# Fitting a nanobody to a phage connector protein

A tryptophan on a helix of the phage gp6-like head-tail connector protein, a target from bacteria, lies at the heart of this site. The starting nanobody surrounds it with both loop and framework residues.

Target sequence: MQRIDLARAKLHLRVDGDEEDALIEGWIAAAYLAIEGKIFAKLYEDQAEIPEGAVGLVIDEAIHSAAQLIIGHLYANREAVAPGQAAGIPMGADWLLLPYINTAGGF

Starting nanobody: EVQLVESGGGLVQPGRSLTLSCAASGSISGFSVSGWYRQAPGKQRELVAAIHESVTRYADSVKGRFTISRDNAKNSIYLQMNSLRPEDTALYYCARDDVLLGDEAYWGQGTQVTVSS

Every verdict on binding here comes from a predicted interface, so structures and outcomes alike are computed, not measured. Numbering is sequential along each chain and follows no antibody scheme.

That tryptophan, the target's Trp95, meets the binder's Val33, Tyr37, Leu47, Ala95, Asp97 and Ala105. Each variant makes swaps in the binder and is compared with the parent, the best design so far.

## G35L and L100D

Problem: What happens with G35L in CDR1 and L100D in CDR3?

Solution: A predicted loss, so the parent stays. Gly35 lies at the edge of target Trp95, and Leu100 skims target Gly72 and Ala76. The variant cannot be placed reliably. Crowding near the tryptophan and an ill-suited charge are both possible causes.

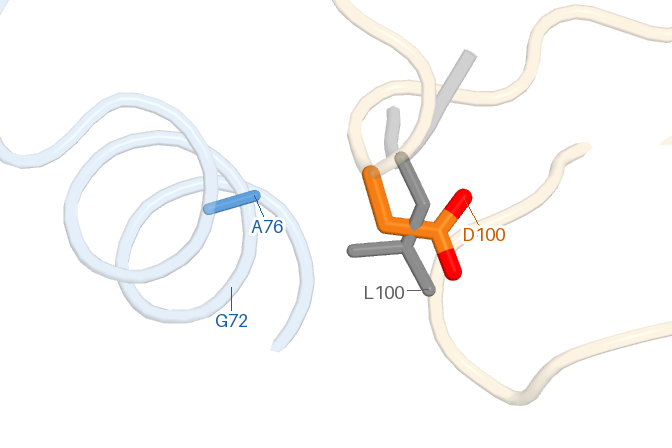
L100D beside target Gly72 and Ala76, with the old side chain gray, the new one orange and target residues blue. Here and below, any dashes link polar atoms that lie close in one sampled model; the text counts only contacts that most of the models share.

## F31W

Problem: How does a larger aromatic ring, F31W, fare in CDR1?

Solution: It brings a predicted gain, making this variant the parent. Trp31 keeps the phenylalanine's contacts with target His12, Leu13 and Gly72 and adds Leu69, probably because its broader ring covers more nonpolar surface. In CDR3, Val99 gains a backbone hydrogen bond to target His73, and Leu100 settles against target Ala76.

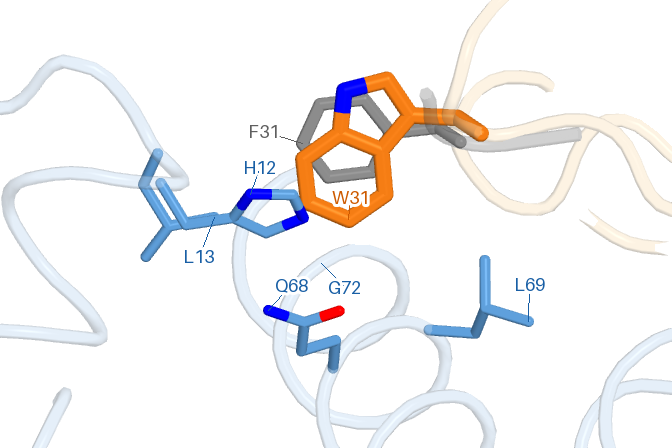
F31W among target His12, Leu13, Gln68, Leu69 and Gly72.

## V55I and A105K

Problem: What follows from V55I in CDR2 with A105K in CDR3?

Solution: The predicted loss is large, and neither swap is kept. In the parent, Val55 rests on target Glu61 and Ala62, and Ala105 on target Met91 and Trp95. No dependable pose emerges for the variant. A long, charged lysine may suit those nonpolar neighbours poorly, though isoleucine could contribute.

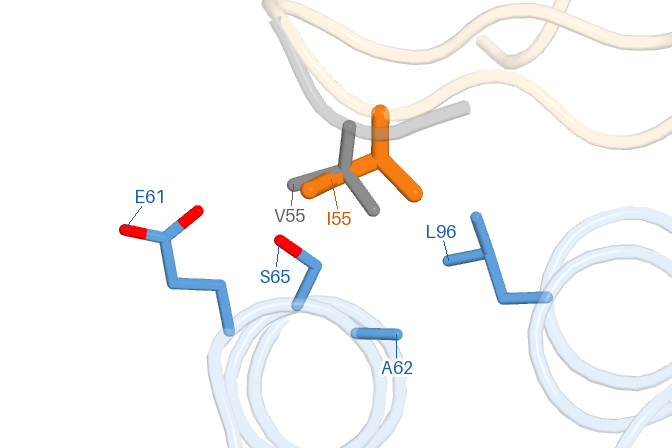
V55I with target Glu61, Ala62, Ser65 and Leu96.

## W31F and V55I

Problem: What if V55I is paired with W31F instead?

Solution: This too is set aside with a large predicted loss. Its binding geometry is uncertain, but phenylalanine presumably gives up Trp31's reach to target Leu69. The effect of isoleucine's extra carbon remains unseparated.

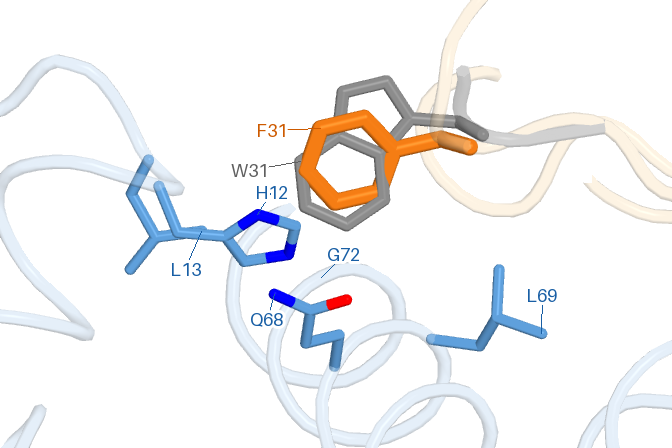
W31F with target His12, Leu13, Gln68, Leu69 and Gly72.

## G35S and Y58W

Problem: How do G35S in CDR1 and Y58W in CDR2 compare with the parent?

Solution: They produce a large predicted loss and are dropped. Gly35 only grazes target Trp95, as Tyr58 does target Leu98 and Pro99. Both swaps add bulk, but such faint contacts, with no trustworthy model of the variant, leave the result unexplained.

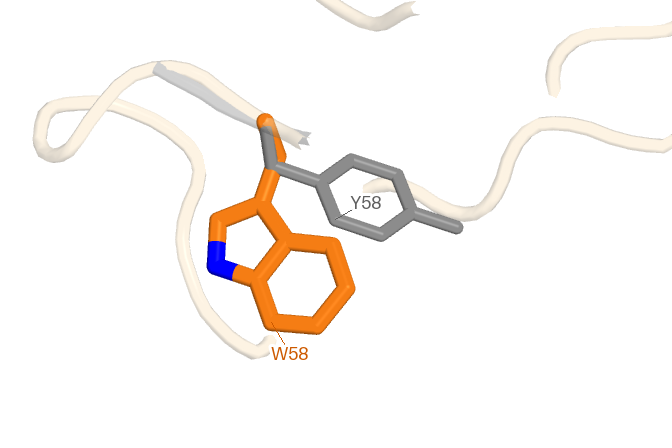
Y58W, with the variant laid onto the parent's pose and no target residue close enough to draw.

## S34M and R57Q

Problem: What do S34M in CDR1 and R57Q in CDR2 do together?

Solution: The pair earns a predicted gain and carries forward. Gln57 gives up arginine's salt bridge to target Asp60, yet still lies against Ala62, Leu96 and Pro99 and hydrogen-bonds to the Leu96 backbone. Met34, like the serine before it, hardly reaches target Trp95. The salt bridge appears dispensable, but the contacts do not explain the gain.

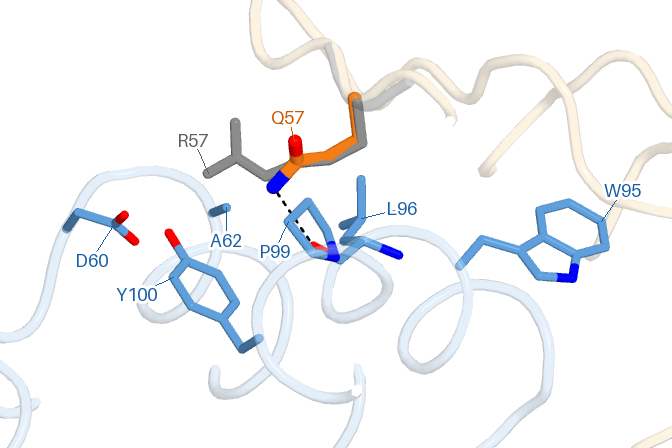
R57Q with target Asp60, Ala62, Trp95, Leu96, Pro99 and Tyr100.

## G30L and A50H

Problem: What comes of G30L in CDR1 and A50H in CDR2?

Solution: A large predicted loss leaves the parent in place. Ala50 sits directly against target Trp95, while Gly30 only brushes target Leu69. Histidine may be too large for the alanine's space, although the variant has no reliable pose to test that idea.

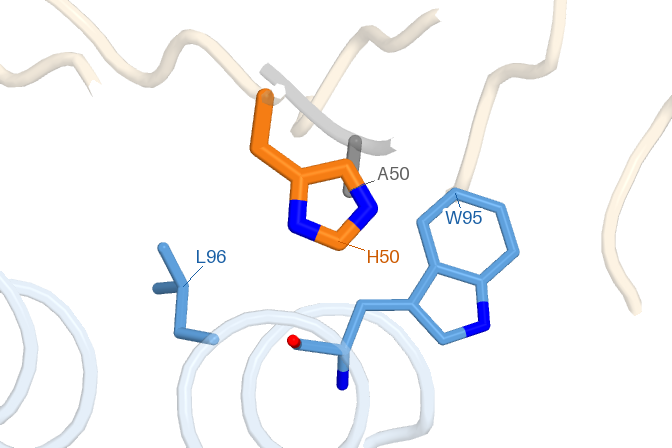
A50H beside target Trp95 and Leu96.

## H52F and L100I

Problem: How does the design respond to H52F in CDR2 and L100I in CDR3?

Solution: Predicted binding is about level, so the parent stays. Phe52 trades histidine's hydrogen bond to target Ser65 for packing there and keeps target Leu69 and Leu96. Ile100 covers target Gly72 and Ala76 as leucine does. Similar size may matter more here than the hydrogen bond.

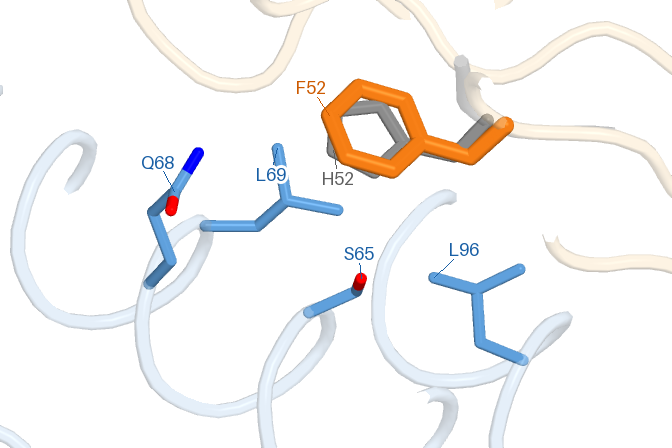
H52F with target Ser65, Gln68, Leu69 and Leu96.

## W31H and R96V

Problem: What is the effect of W31H together with R96V in CDR3?

Solution: The variant is discarded with a large predicted loss. Trp31 spans target Leu13, Leu69 and Gly72, whereas binder Arg96 scarcely meets target Trp95. The new arrangement is unresolved. A smaller, more polar ring probably covers the leucines less well, and valine might also disturb CDR3.

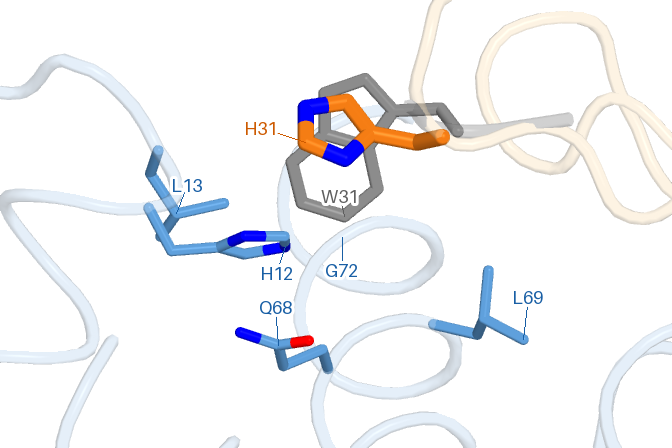
W31H among target His12, Leu13, Gln68, Leu69 and Gly72.

## W31M and A59Y

Problem: What about a flexible side chain, W31M, alongside A59Y in CDR2?

Solution: Another large predicted loss, and the parent holds. Met31 touches target His12 and Leu69 but lets go of Leu13 and Gly72, suggesting that a slim chain cannot replace a broad ring. Position 59 stays peripheral, grazing target Asn102 instead of Leu98. Binder Asp97 loses its hydrogen bond to target Met91, and new packing on target Ser65, His73 and Pro90 does not compensate.

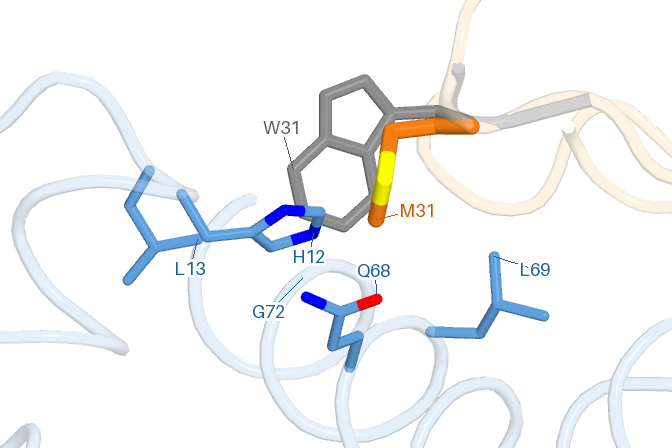
W31M with target His12, Leu13, Gln68, Leu69 and Gly72.

## W31F and Q57R

Problem: What happens when W31F and Q57R restore two starting residues?

Solution: The result is a large predicted loss, so Trp31 and Gln57 remain. In the parent they hold separate target patches, around Leu69 and Leu96 respectively. The variant finds no convincing pose. Its loss agrees with the earlier preference for tryptophan, but arginine's share is unknown.

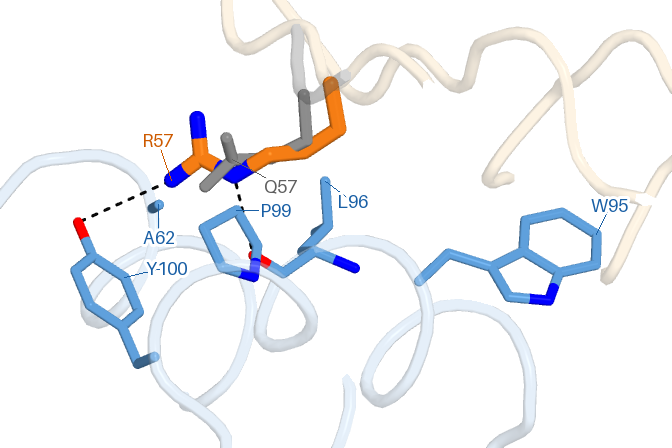
Q57R with target Ala62, Trp95, Leu96, Pro99 and Tyr100.

## D97V and V99I

Problem: How do two branched swaps in CDR3, D97V and V99I, fare?

Solution: Both are dropped after a large predicted loss. Asp97 hydrogen-bonds to the backbone of target Met91 and Gly92 and leans on Trp95. Val99 meets target Leu69 and Pro90, and its backbone bonds to His73. With the variant's placement uncertain, lost polar contacts and crowding are only candidate explanations.

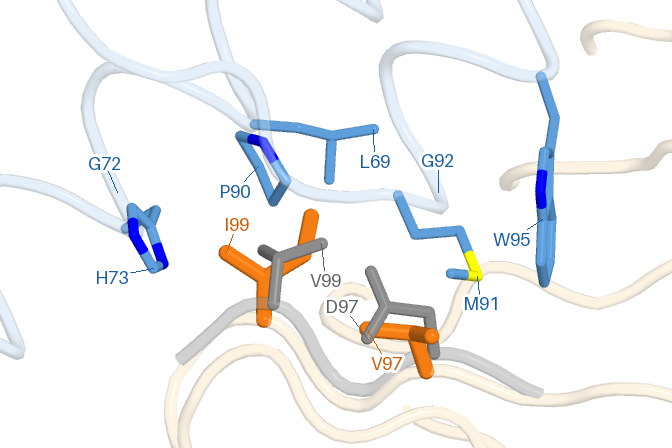
V99I and D97V laid onto the parent's pose, near target Leu69, His73, Pro90, Met91, Gly92 and Trp95.

## G30D and V99A

Problem: What changes with G30D in CDR1 and V99A in CDR3?

Solution: Predicted binding hardly moves, and the parent is retained. Ala99 preserves valine's packing on target Leu69 and Pro90 and the bond to His73, which uses the binder's backbone. Asp30 remains on the fringe of target Leu69. Elsewhere, His52 gains packing on target Ser65, while Asp97 loses its bond to target Met91.

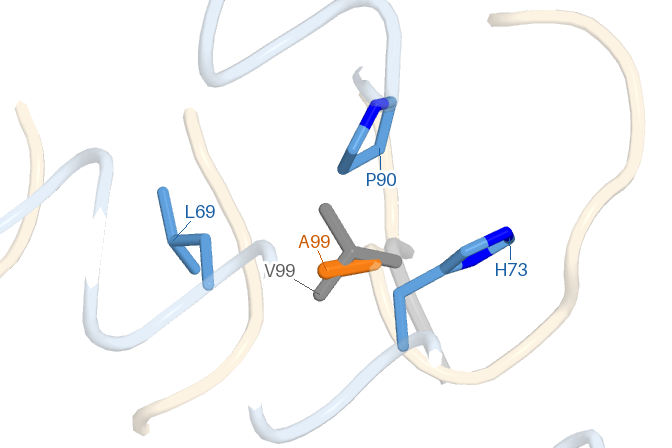
V99A beside target Leu69, His73 and Pro90.

## D97A and G102S

Problem: Where do D97A and G102S, both in CDR3, lead?

Solution: To a predicted gain and a new parent. Ala97 keeps contact with target Trp95 but surrenders the packing and backbone bonds at Met91 and Gly92. Ser102 skims target His73, where glycine also skims Asn77, and binder His52 adds packing on target Ser65. Burying aspartate's charge may cost more than its hydrogen bonds repay, though neither swap is tested alone.

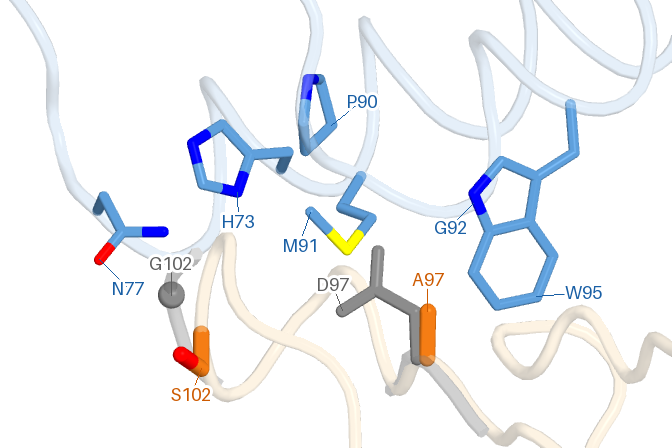
D97A and G102S with target His73, Asn77, Pro90, Met91, Gly92 and Trp95.

## W31F and A97G

Problem: What results from trimming two side chains with W31F and A97G?

Solution: A large predicted loss, so neither carries forward. Phe31 holds target His12 and Gly72 but loses Leu13 and Leu69. Gly97 lacks the methyl group that rests on target Trp95. Thinner nonpolar packing at both sites is a plausible cause.

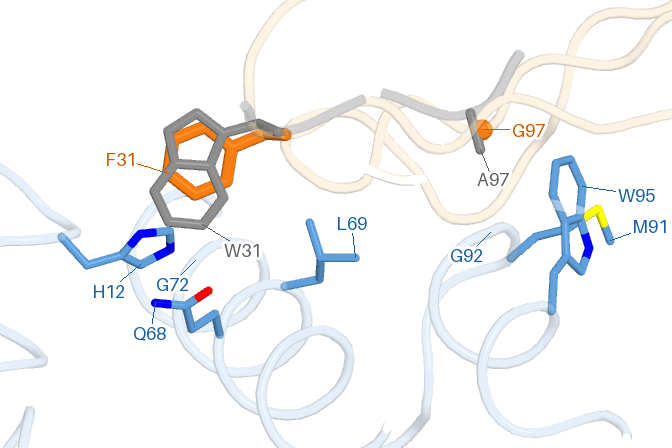
W31F and A97G with target His12, Gln68, Leu69, Gly72, Met91, Gly92 and Trp95.

## Y58H and R96Q

Problem: How do Y58H in CDR2 and R96Q in CDR3 affect the design?

Solution: The prediction is essentially unchanged, and the parent stands. Before and after, position 58 only brushes target Leu98, and position 96 target Trp95. Small shifts may cancel out: Ala97 and Val99 gain packing on target Met91 and His73, while His52 and Ala105 lose it on target Ser65 and Met91.

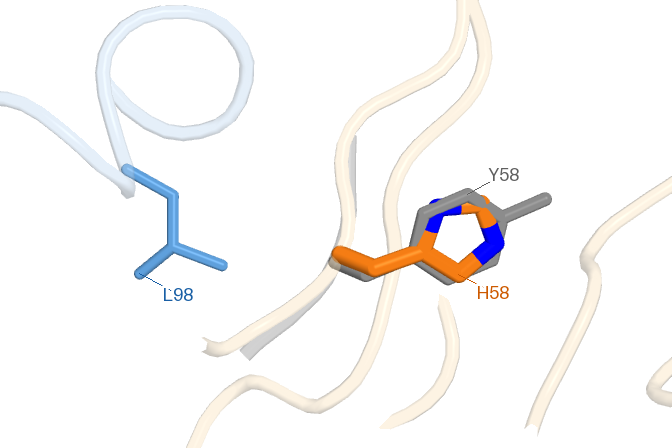
Y58H near target Leu98.

## What this target wants

The best design combines F31W, S34M, R57Q, D97A and G102S, for a large predicted gain over the start and a confidently modelled interface.

Final nanobody: EVQLVESGGGLVQPGRSLTLSCAASGSISGWSVMGWYRQAPGKQRELVAAIHESVTQYADSVKGRFTISRDNAKNSIYLQMNSLRPEDTALYYCARADVLLSDEAYWGQGTQVTVSS

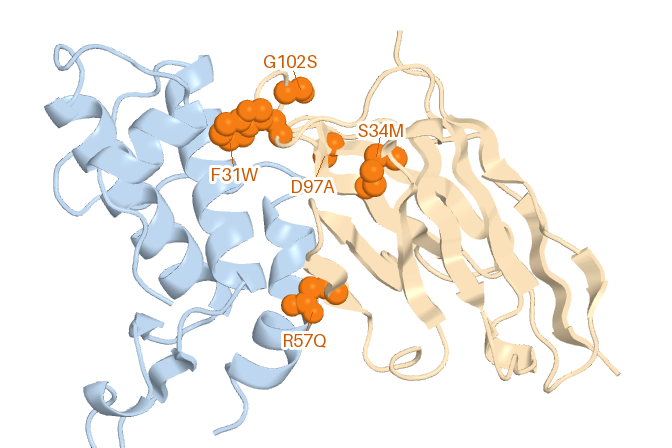
The whole final complex, with the target pale blue, the binder pale orange and side chains that differ from the start as orange spheres.

The predictions favor a broad aromatic at binder position 31, where tryptophan covers target His12, Leu13, Leu69 and Gly72. This is the only gain traced to a single swap. Around target Trp95, they favor a close, mostly nonpolar lining of Val33, Leu47, the hydrogen-bonding Tyr37 and alanines at 50, 95, 97 and 105.

Val55 and a neutral Gln57 extend the interface over target Ala62. Binder position 52 appears to accept histidine or phenylalanine, 99 valine or alanine, and 100 leucine or isoleucine.

The predictions argue against shrinking Trp31, removing Ala97's methyl group, or bringing bulk or charge near target Trp95 through positions 35, 50, 97 and 105. Because the warnings around Trp95 rest on paired swaps, they are best read as a pattern favoring small, uncharged side chains at those positions.